# Antibody changes against a VOC family protein

The target is a VOC family protein from Verrucomicrobiota: MKVTELAFSCYPVTDMARSIAFYEGILGLTKTMDHEMPDGSGHWVEFDIGAGTLSLGKTPGWDPSPAGCTVGLEVDDFDAAVAQVKAAGVTINMGPIETPVCHMLMISDPDGSPLIIHKRKPGHA

The starting antibody Fv, numbered sequentially along its heavy (H:) and light (L:) chains: VH: EVQLVESGGGLVQPKGSLKLSCAASGFTFSDFDMNWVRQAPGKGLEWVARISSRSYDYATYYADSVKDRFTISRDDSQSMLYLQMNNLKTEDTAMYYCVRSKKHYYFGLEITTLKYWGQGTLVTVSA VL: DIQMTQSTSSLSASLGDRVTISCRASQDISKYLNWYQQKPDGTVKVLIYYADILQSGVPSRFSGSGSGTDYSLTISNLEQEDIATYFCQQAYSDLSTFGGGTKLEIK

Modelled complex:
């Protein structure tokens, strides 16, 4: 077996409208799919991030967890991202933190699922 | 924004050759599958060829109608897609479109569409 | 190769009508069926993918259905801007194929 890419990541959600408001409205991601099953048994939403995909799923038996997997989202302007997160009242779990190689901020989505806002520092001298 | 600009179309005689180019911008070119789709005058759409991204080792696929006569290739450093067309026939007369695929992952199922289209370049094969 | 057949090559309808365009595959394609619209100026866009998923930005009056070998596109409440040619396309095989197209005119 040869893994060739990280094709997509997904988070379970309990309220899709609330989650869309967070990922699209606050984080500024571009929604590229929004499909609710005709029988009401599930709801799937997709966002583009470069060549990658972040998805949200609402389906019976798949529940959000604060102990779950964490995606790192690379941003262009870390200070602006911190300001936007604070202004929007987003839960901050840790940071902002500066290291020799990056800036980072740990946040939660509306269901408590963790994310990291990340910015690599430019090359070193 | 995704932009695709084809060039290299023109008039060519049967059994002749022609090389089409497509300049891509607005995305990381090496990450995406690229396609050629054609449309003969007054006819429908025909998928011609695909070349996969770097992650899939640039695998190539051809419609039976062009196999062994056409070669799709790419130059990721210049963000260029190419179509080398040899042994051309009158039935190859068409508008040729450069097309980038879009992948969706619906409950883990991979679904692919031909979403981003260039303006096309016209190839006429006539004696 | 998988052959895609749109048995109706041309269709006339009135504004406000509900129209259905059919597409049949030569084998089971497991809902890997996309619908495209080509406007008279030649521009092409995706309407529906995976038989029934609506592309972002496409009006909800467009819908798709089907499974196995038989698929359809439905346009409810037909509008002037829906004058176009509609193509199905299977994305089941690495060797993708389009249907022959259905030209829609408003009478």
């Amino acid at each position: 077996m040869k893994v060739t890419e990280l094709a997509f990541s997904c988070y379970p959600v309990t309220d899709m409208a609330r989650s869309i408001a967070f990922y699209e409205g606050i984080l500024g991601l571009t929604k590229t799919m929004d499909h609710e099953m005709p029988d009401g048994s599930g709801h799937w939403v997709e966002f583009d991030i470069g060549a990658g995909t972040l998805s949200l799923g609402k389906t019976p038996g798949w529940d959000p967890s604060p102990a779950g997997c964490t995606v790192g989202l690379e941003v262009d302007d870390f200070d602006a991202a911190v300001a936007q997160v604070k202004a929007a009242g987003v839960t901050i779990n840790m940071g902002p933190i500066e290291t020799p190689v990056c800036h980072m901020l740990m946040i939660s989505d509306p269901d408590g699922s963790p994310l990291i806002i990340h910015k690599r520092k430019p090359g070193h001298a | 924004e995704v932009q695709l600009v084809e060039s290299g179309g023109g008039l060519v005689q049967p059994k002749g050759s022609l090389k089409l180019s497509c300049a891509a911008s607005g995305f990381t070119f090496s990450d995406f599958d690229m396609n050629w789709v054609r449309q003969a005058p007054g006819k429908g759409l025909e998928w011609v060829a695909r070349i996969s991204s770097r992650s899939y080792d640039y695998a190539t696929y051809y419609a039976d109608s062009v196999k062994d006569r056409f070669t799709i290739s790419r130059d990721d450093s210049q963000s260029m897609l190419y179509l080398q067309m040899n042994n051309l026939k009158t039935e190859d007369t068409a508008m040729y479109y450069c097309v980038r695929s879009k992948k969706h992952y619906y409950f883990g199922l991979e679904i692919t569409t031909l979403k981003y289209w260039g303006q096309g370049t016209l190839v006429t094969v006539s004696a | 190769d998988i052959q895609m057949t749109q048995s109706t090559s041309s269709l006339s309808a009135s504004l406000g009508d509900r129209v259905t365009i059919s597409c049949r595959a030569s084998q089971d394609i497991s809902k890997y069926l996309n619908w495209y619209q080509q406007k008279p100026d030649g521009t092409v866009k995706v309407l529906i993918y995976y038989a029934d998923i609506l592309q972002s930005g496409v009006p909800s009056r467009f819908s798709g259905s089907g499974s196995g070998t038989d698929y359809s596109l439905t346009i409810s409440n037909l509008e002037q801007e829906d004058i176009a040619t509609y193509f199905c396309q299977q994305a089941y095989s690495d060797l993708s194929t389009f249907g022959g197209g259905t030209k829609l005119e408003i009478k």

Every structure and binding effect described here is a computational prediction, not a measurement.

## Step 1

What does H:Y106→M, in CDR-H3, do to the starting design?

Prediction: The change is predicted to be strongly deleterious. The tyrosine lies against target M33, H35 and W44 and hydrogen-bonds to H35. With methionine, the complex cannot be modelled reliably, which suggests that a flexible chain is a poor substitute for the broad ring. The starting design remains the running best.

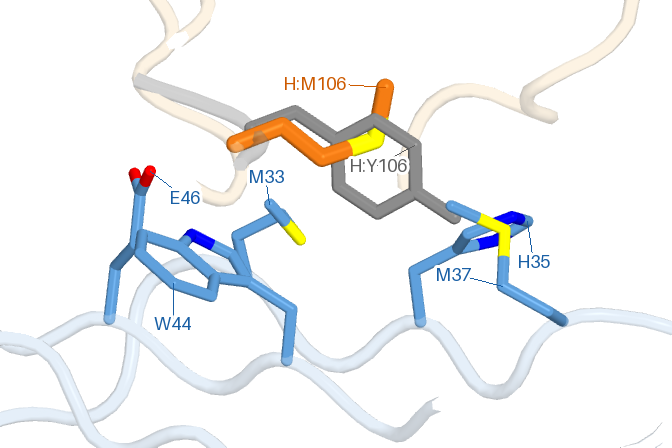
H:Y106→M, with the old side chain in gray, the new one in orange, and target M33, H35, M37, W44 and E46 in blue. These views use one predicted model apiece and draw its polar contacts as dashes; only those that persist from model to model count as bonds in the text.

## Step 2

How does H:Y56→H, in CDR-H2, affect binding?

Prediction: Predicted binding is stronger. Tyrosine only grazes target E5, whereas histidine forms a hydrogen bond with it. The smaller ring may place a donor where this acidic loop residue can use it. The change joins the running best.

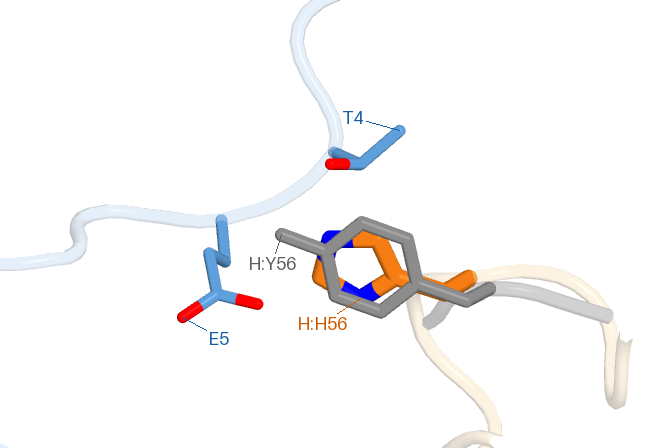
H:Y56→H beside target T4 and E5.

## Step 3

What follows when H:Y105→F removes a hydroxyl from CDR-H3?

Prediction: This is predicted to destabilize the complex. Both rings rest against target A7, F8 and T53, and both residues make backbone hydrogen bonds to target W44 and E46. The contacts therefore do not explain the loss. Tyrosine stays.

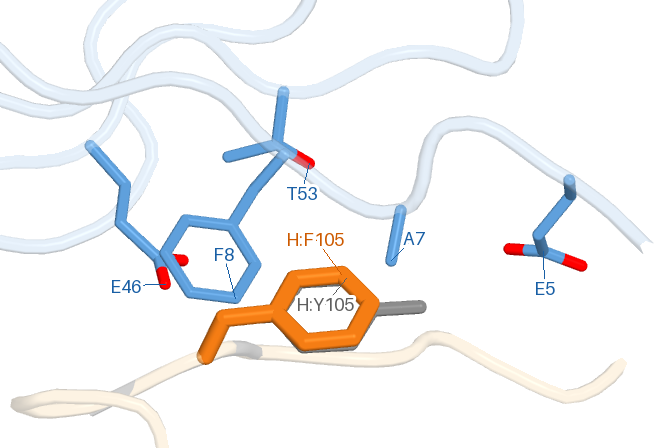
H:Y105→F among target E5, A7, F8, E46 and T53.

## Step 4

How does a smaller, more polar ring fare in H:Y105→H?

Prediction: Predicted binding is much weaker. No dependable model emerges to show what becomes of tyrosine's contacts with target A7, F8 and T53. Histidine may cover this largely nonpolar patch less well. The running best is unchanged.

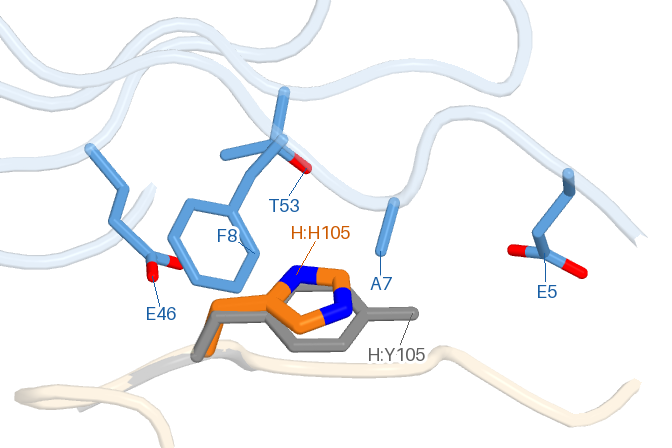
H:Y105→H near target A7, F8, E46 and T53.

## Step 5

What is the effect of adding an acidic side chain to CDR-H3 with H:G108→E?

Prediction: It is predicted to destabilize the complex severely. Glycine lightly brushes target F8 and W44, and the glutamate variant has no trustworthy bound arrangement. The loop may need glycine's small size or backbone freedom beside these aromatic residues. Glycine is retained.

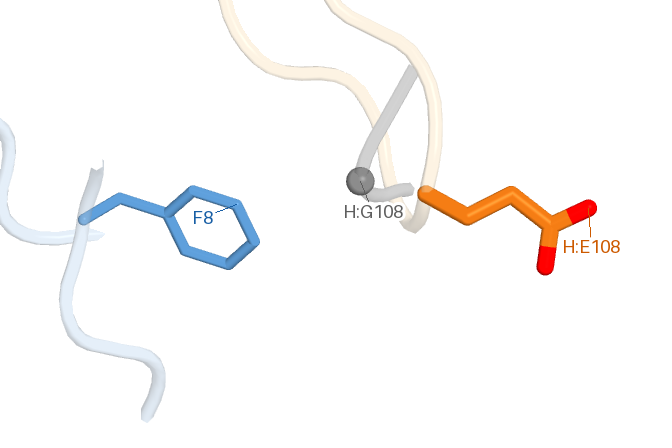
H:G108→E beside target F8.

## Step 6

What happens when H:F107→M exchanges one hydrophobic CDR-H3 residue for another?

Prediction: The exchange is predicted to be highly deleterious. Phenylalanine nestles against target M37, G42 and W44, but with methionine the antibody's placement is uncertain. A flat, rigid ring probably matters here as well as hydrophobicity. The running best keeps phenylalanine.

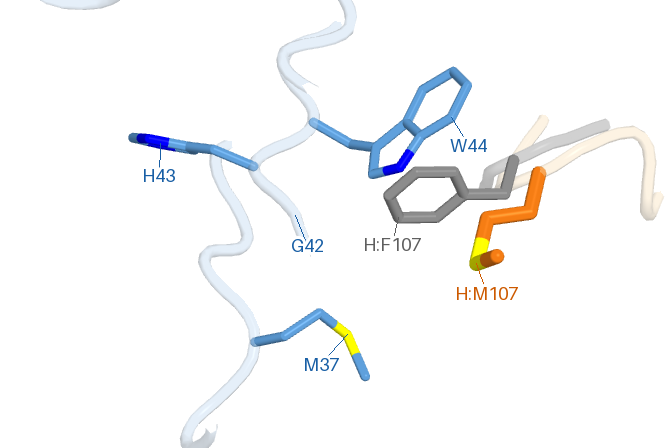
H:F107→M with target M37, G42, H43 and W44.

## Step 7

How does the complex respond to L:S56→I in CDR-L2?

Prediction: The change is predicted to be beneficial. In the running best, serine makes only glancing contact with target K31, T32 and M33. Isoleucine settles against T32 and M33, plausibly burying more of that strand's nonpolar surface. It is carried forward alongside H:Y56→H.

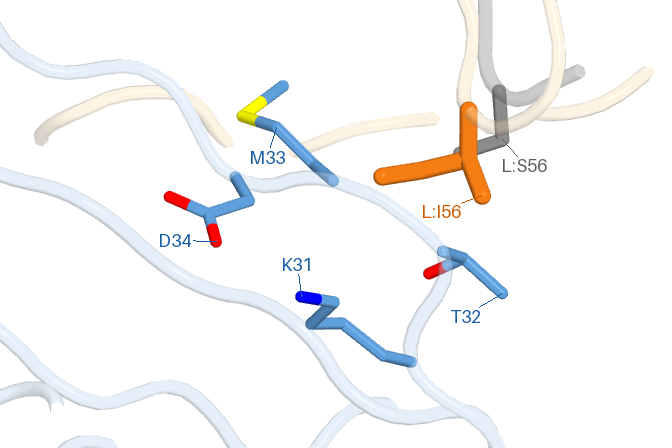
L:S56→I alongside target K31, T32, M33 and D34.

## Step 8

What does the framework change L:Y49→H do?

Prediction: Predicted binding is far weaker. Histidine still touches target M33, as tyrosine does, but H:F107 loses its contact with target G42. The larger ring may cover the methionine better and help hold the antibody's orientation, though the contacts only partly explain so large a loss. The change is dropped.

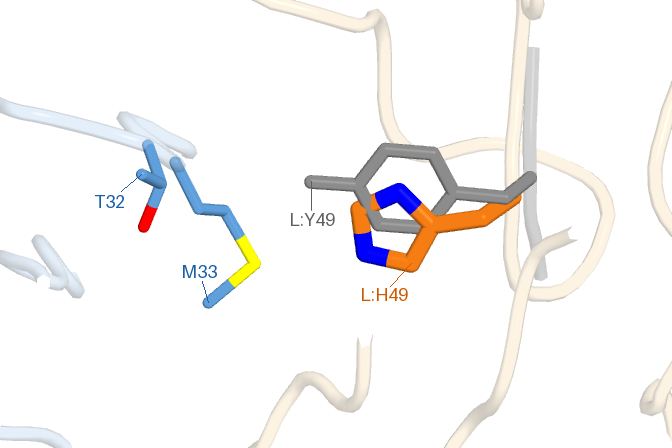
L:Y49→H next to target T32 and M33.

## Step 9

What comes of placing an aromatic ring in CDR-H3 with H:G108→Y?

Prediction: The ring is predicted to be deleterious. Glycine sits at the edge of target F8 and W44, while tyrosine finds no lasting contact with the target. Elsewhere, H:K102 gains a salt bridge to target E46 and L:I56 reaches target D34, but H:H104 loses target M33 and H:F107 loses target G42. Together with step 5, this suggests that a sizeable side chain here disturbs the loop. Glycine stays.

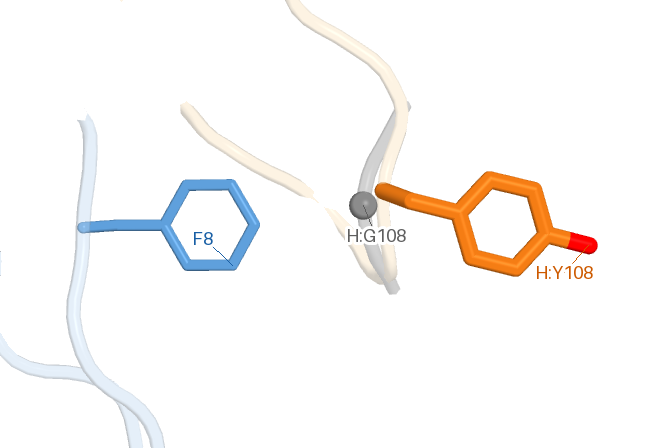
H:G108→Y near target F8.

## Step 10

How does shortening a CDR-L2 side chain with L:I53→A affect the complex?

Prediction: Weaker binding is predicted. Isoleucine spans target M33 and H35, whereas alanine reaches only H35. New contacts from H:Y106 to target M37 and from H:F107 to target T59 apparently do not make up for the reduced cover over M33. The running best retains isoleucine.

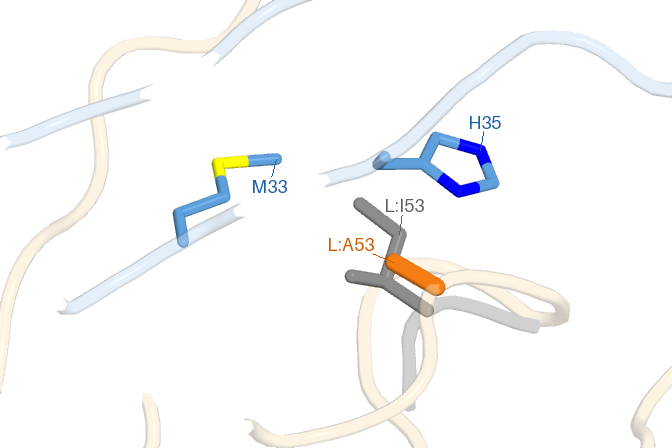
L:I53→A facing target M33 and H35.

## Step 11

What does a positive charge do in CDR-H3 when introduced by H:Y105→K?

Prediction: Lysine is predicted to destabilize the complex greatly. Tyrosine covers target A7, F8 and T53 while its backbone bonds to target W44 and E46, but the lysine variant cannot be placed with confidence. A flexible, charged chain probably suits this mostly nonpolar patch poorly. The change is set aside.

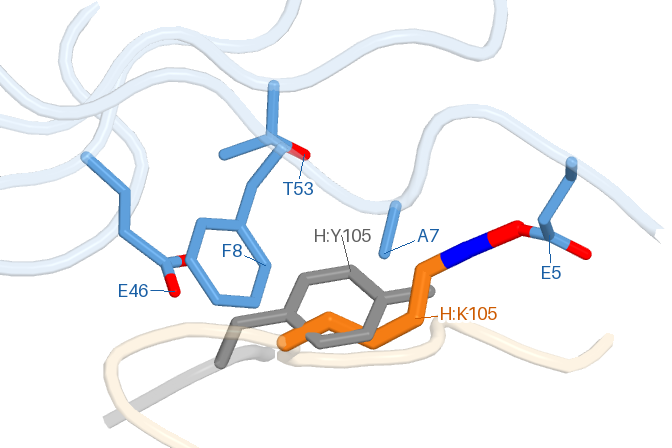
H:Y105→K among target E5, A7, F8, E46 and T53.

## Step 12

How does lysine fare in CDR-L2, as L:I56→K?

Prediction: Predicted binding becomes much weaker. Isoleucine's close fit against target T32 and M33 gives way to a hydrogen bond with the backbone of target K31. That bond probably cannot repay the lost nonpolar contact, and the nearby like charge may add a cost. Isoleucine remains.

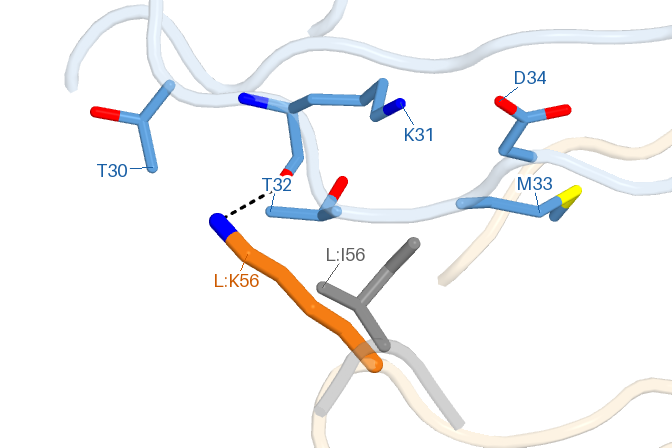
L:I56→K along target T30, K31, T32, M33 and D34.

## Step 13

What does H:Y105→H do now that the running best includes L:I56?

Prediction: It is predicted to be deleterious, though less so than in step 4. Histidine keeps the backbone hydrogen bonds to target W44 and E46 and the contact with target F8. It hydrogen-bonds to target T53 but gives up tyrosine's packing against A7 and T53. Meanwhile, H:K102 gains a salt bridge to target E46, and H:F107 loses target G42. The added polar bonds seem to be worth less than the lost packing, and tyrosine is kept.

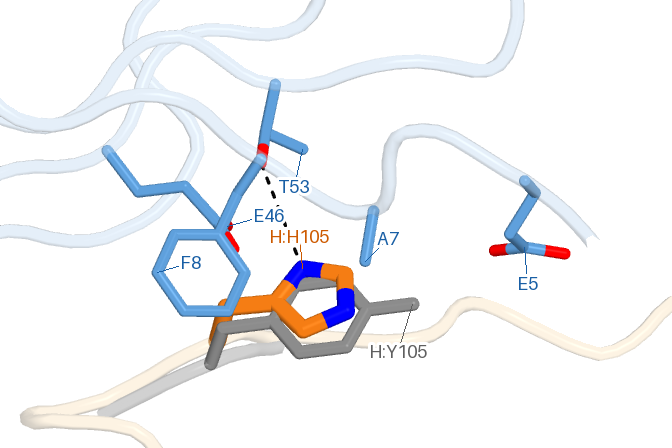
H:Y105→H with target A7, F8, E46 and T53.

## Step 14

What is the result of H:Y106→K in CDR-H3?

Prediction: The change is predicted to be strongly destabilizing. In the running best, tyrosine lies across target M33, H35 and W44, while lysine touches only H35. Its neighbours suffer too: H:H104 loses target M33, H:Y105 loses target T53, and H:F107 loses target G42. Taken with step 1, this suggests that the ring both covers the target and braces the loop. The running best stands.

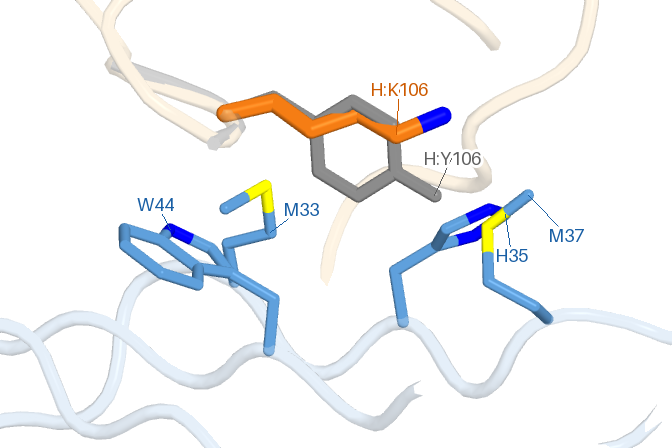
H:Y106→K beside target M33, H35, M37 and W44.

## The final design

The best design overall combines H:Y56→H and L:S56→I: VH: EVQLVESGGGLVQPKGSLKLSCAASGFTFSDFDMNWVRQAPGKGLEWVARISSRSHDYATYYADSVKDRFTISRDDSQSMLYLQMNNLKTEDTAMYYCVRSKKHYYFGLEITTLKYWGQGTLVTVSA VL: DIQMTQSTSSLSASLGDRVTISCRASQDISKYLNWYQQKPDGTVKVLIYYADILQIGVPSRFSGSGSGTDYSLTISNLEQEDIATYFCQQAYSDLSTFGGGTKLEIK

Its predicted binding is much stronger than that of the starting design, and its interface is modelled with moderate confidence.

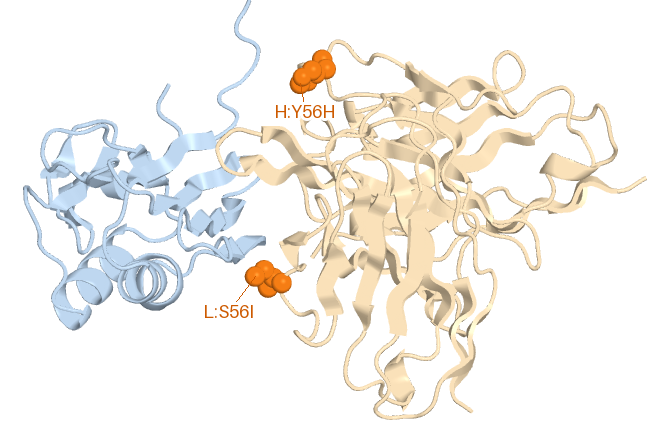
The whole final complex, with the target in pale blue, the binder in pale orange and the side chains that differ from the start as orange spheres.

## What this target wants

The predictions favor an aromatic core in CDR-H3. H:Y105 covers target A7, F8 and T53 and makes backbone hydrogen bonds to W44 and E46. H:Y106 spans target M33, H35 and W44, while H:F107 meets target M37, G42, H43 and W44. Glycine is preferred at H:108 over both alternatives tried.

On the light chain, they favor generous nonpolar cover around target M33, supplied by L:Y49, L:I53 and L:I56.

Polar contacts complete the modelled interface. H:K102 forms a salt bridge with target D48, and H:H104 hydrogen-bonds to target E46, although neither antibody position is varied here. Histidine is favored over tyrosine at H:56, near target E5. In the final model, however, H:S55 makes the hydrogen bond to E5, so the gain may not rest on one particular bond.

The predictions argue against replacing the core rings, even conservatively, adding bulk at H:108, shrinking the side chains around target M33, or putting lysine where a ring or branched chain covers nonpolar surface.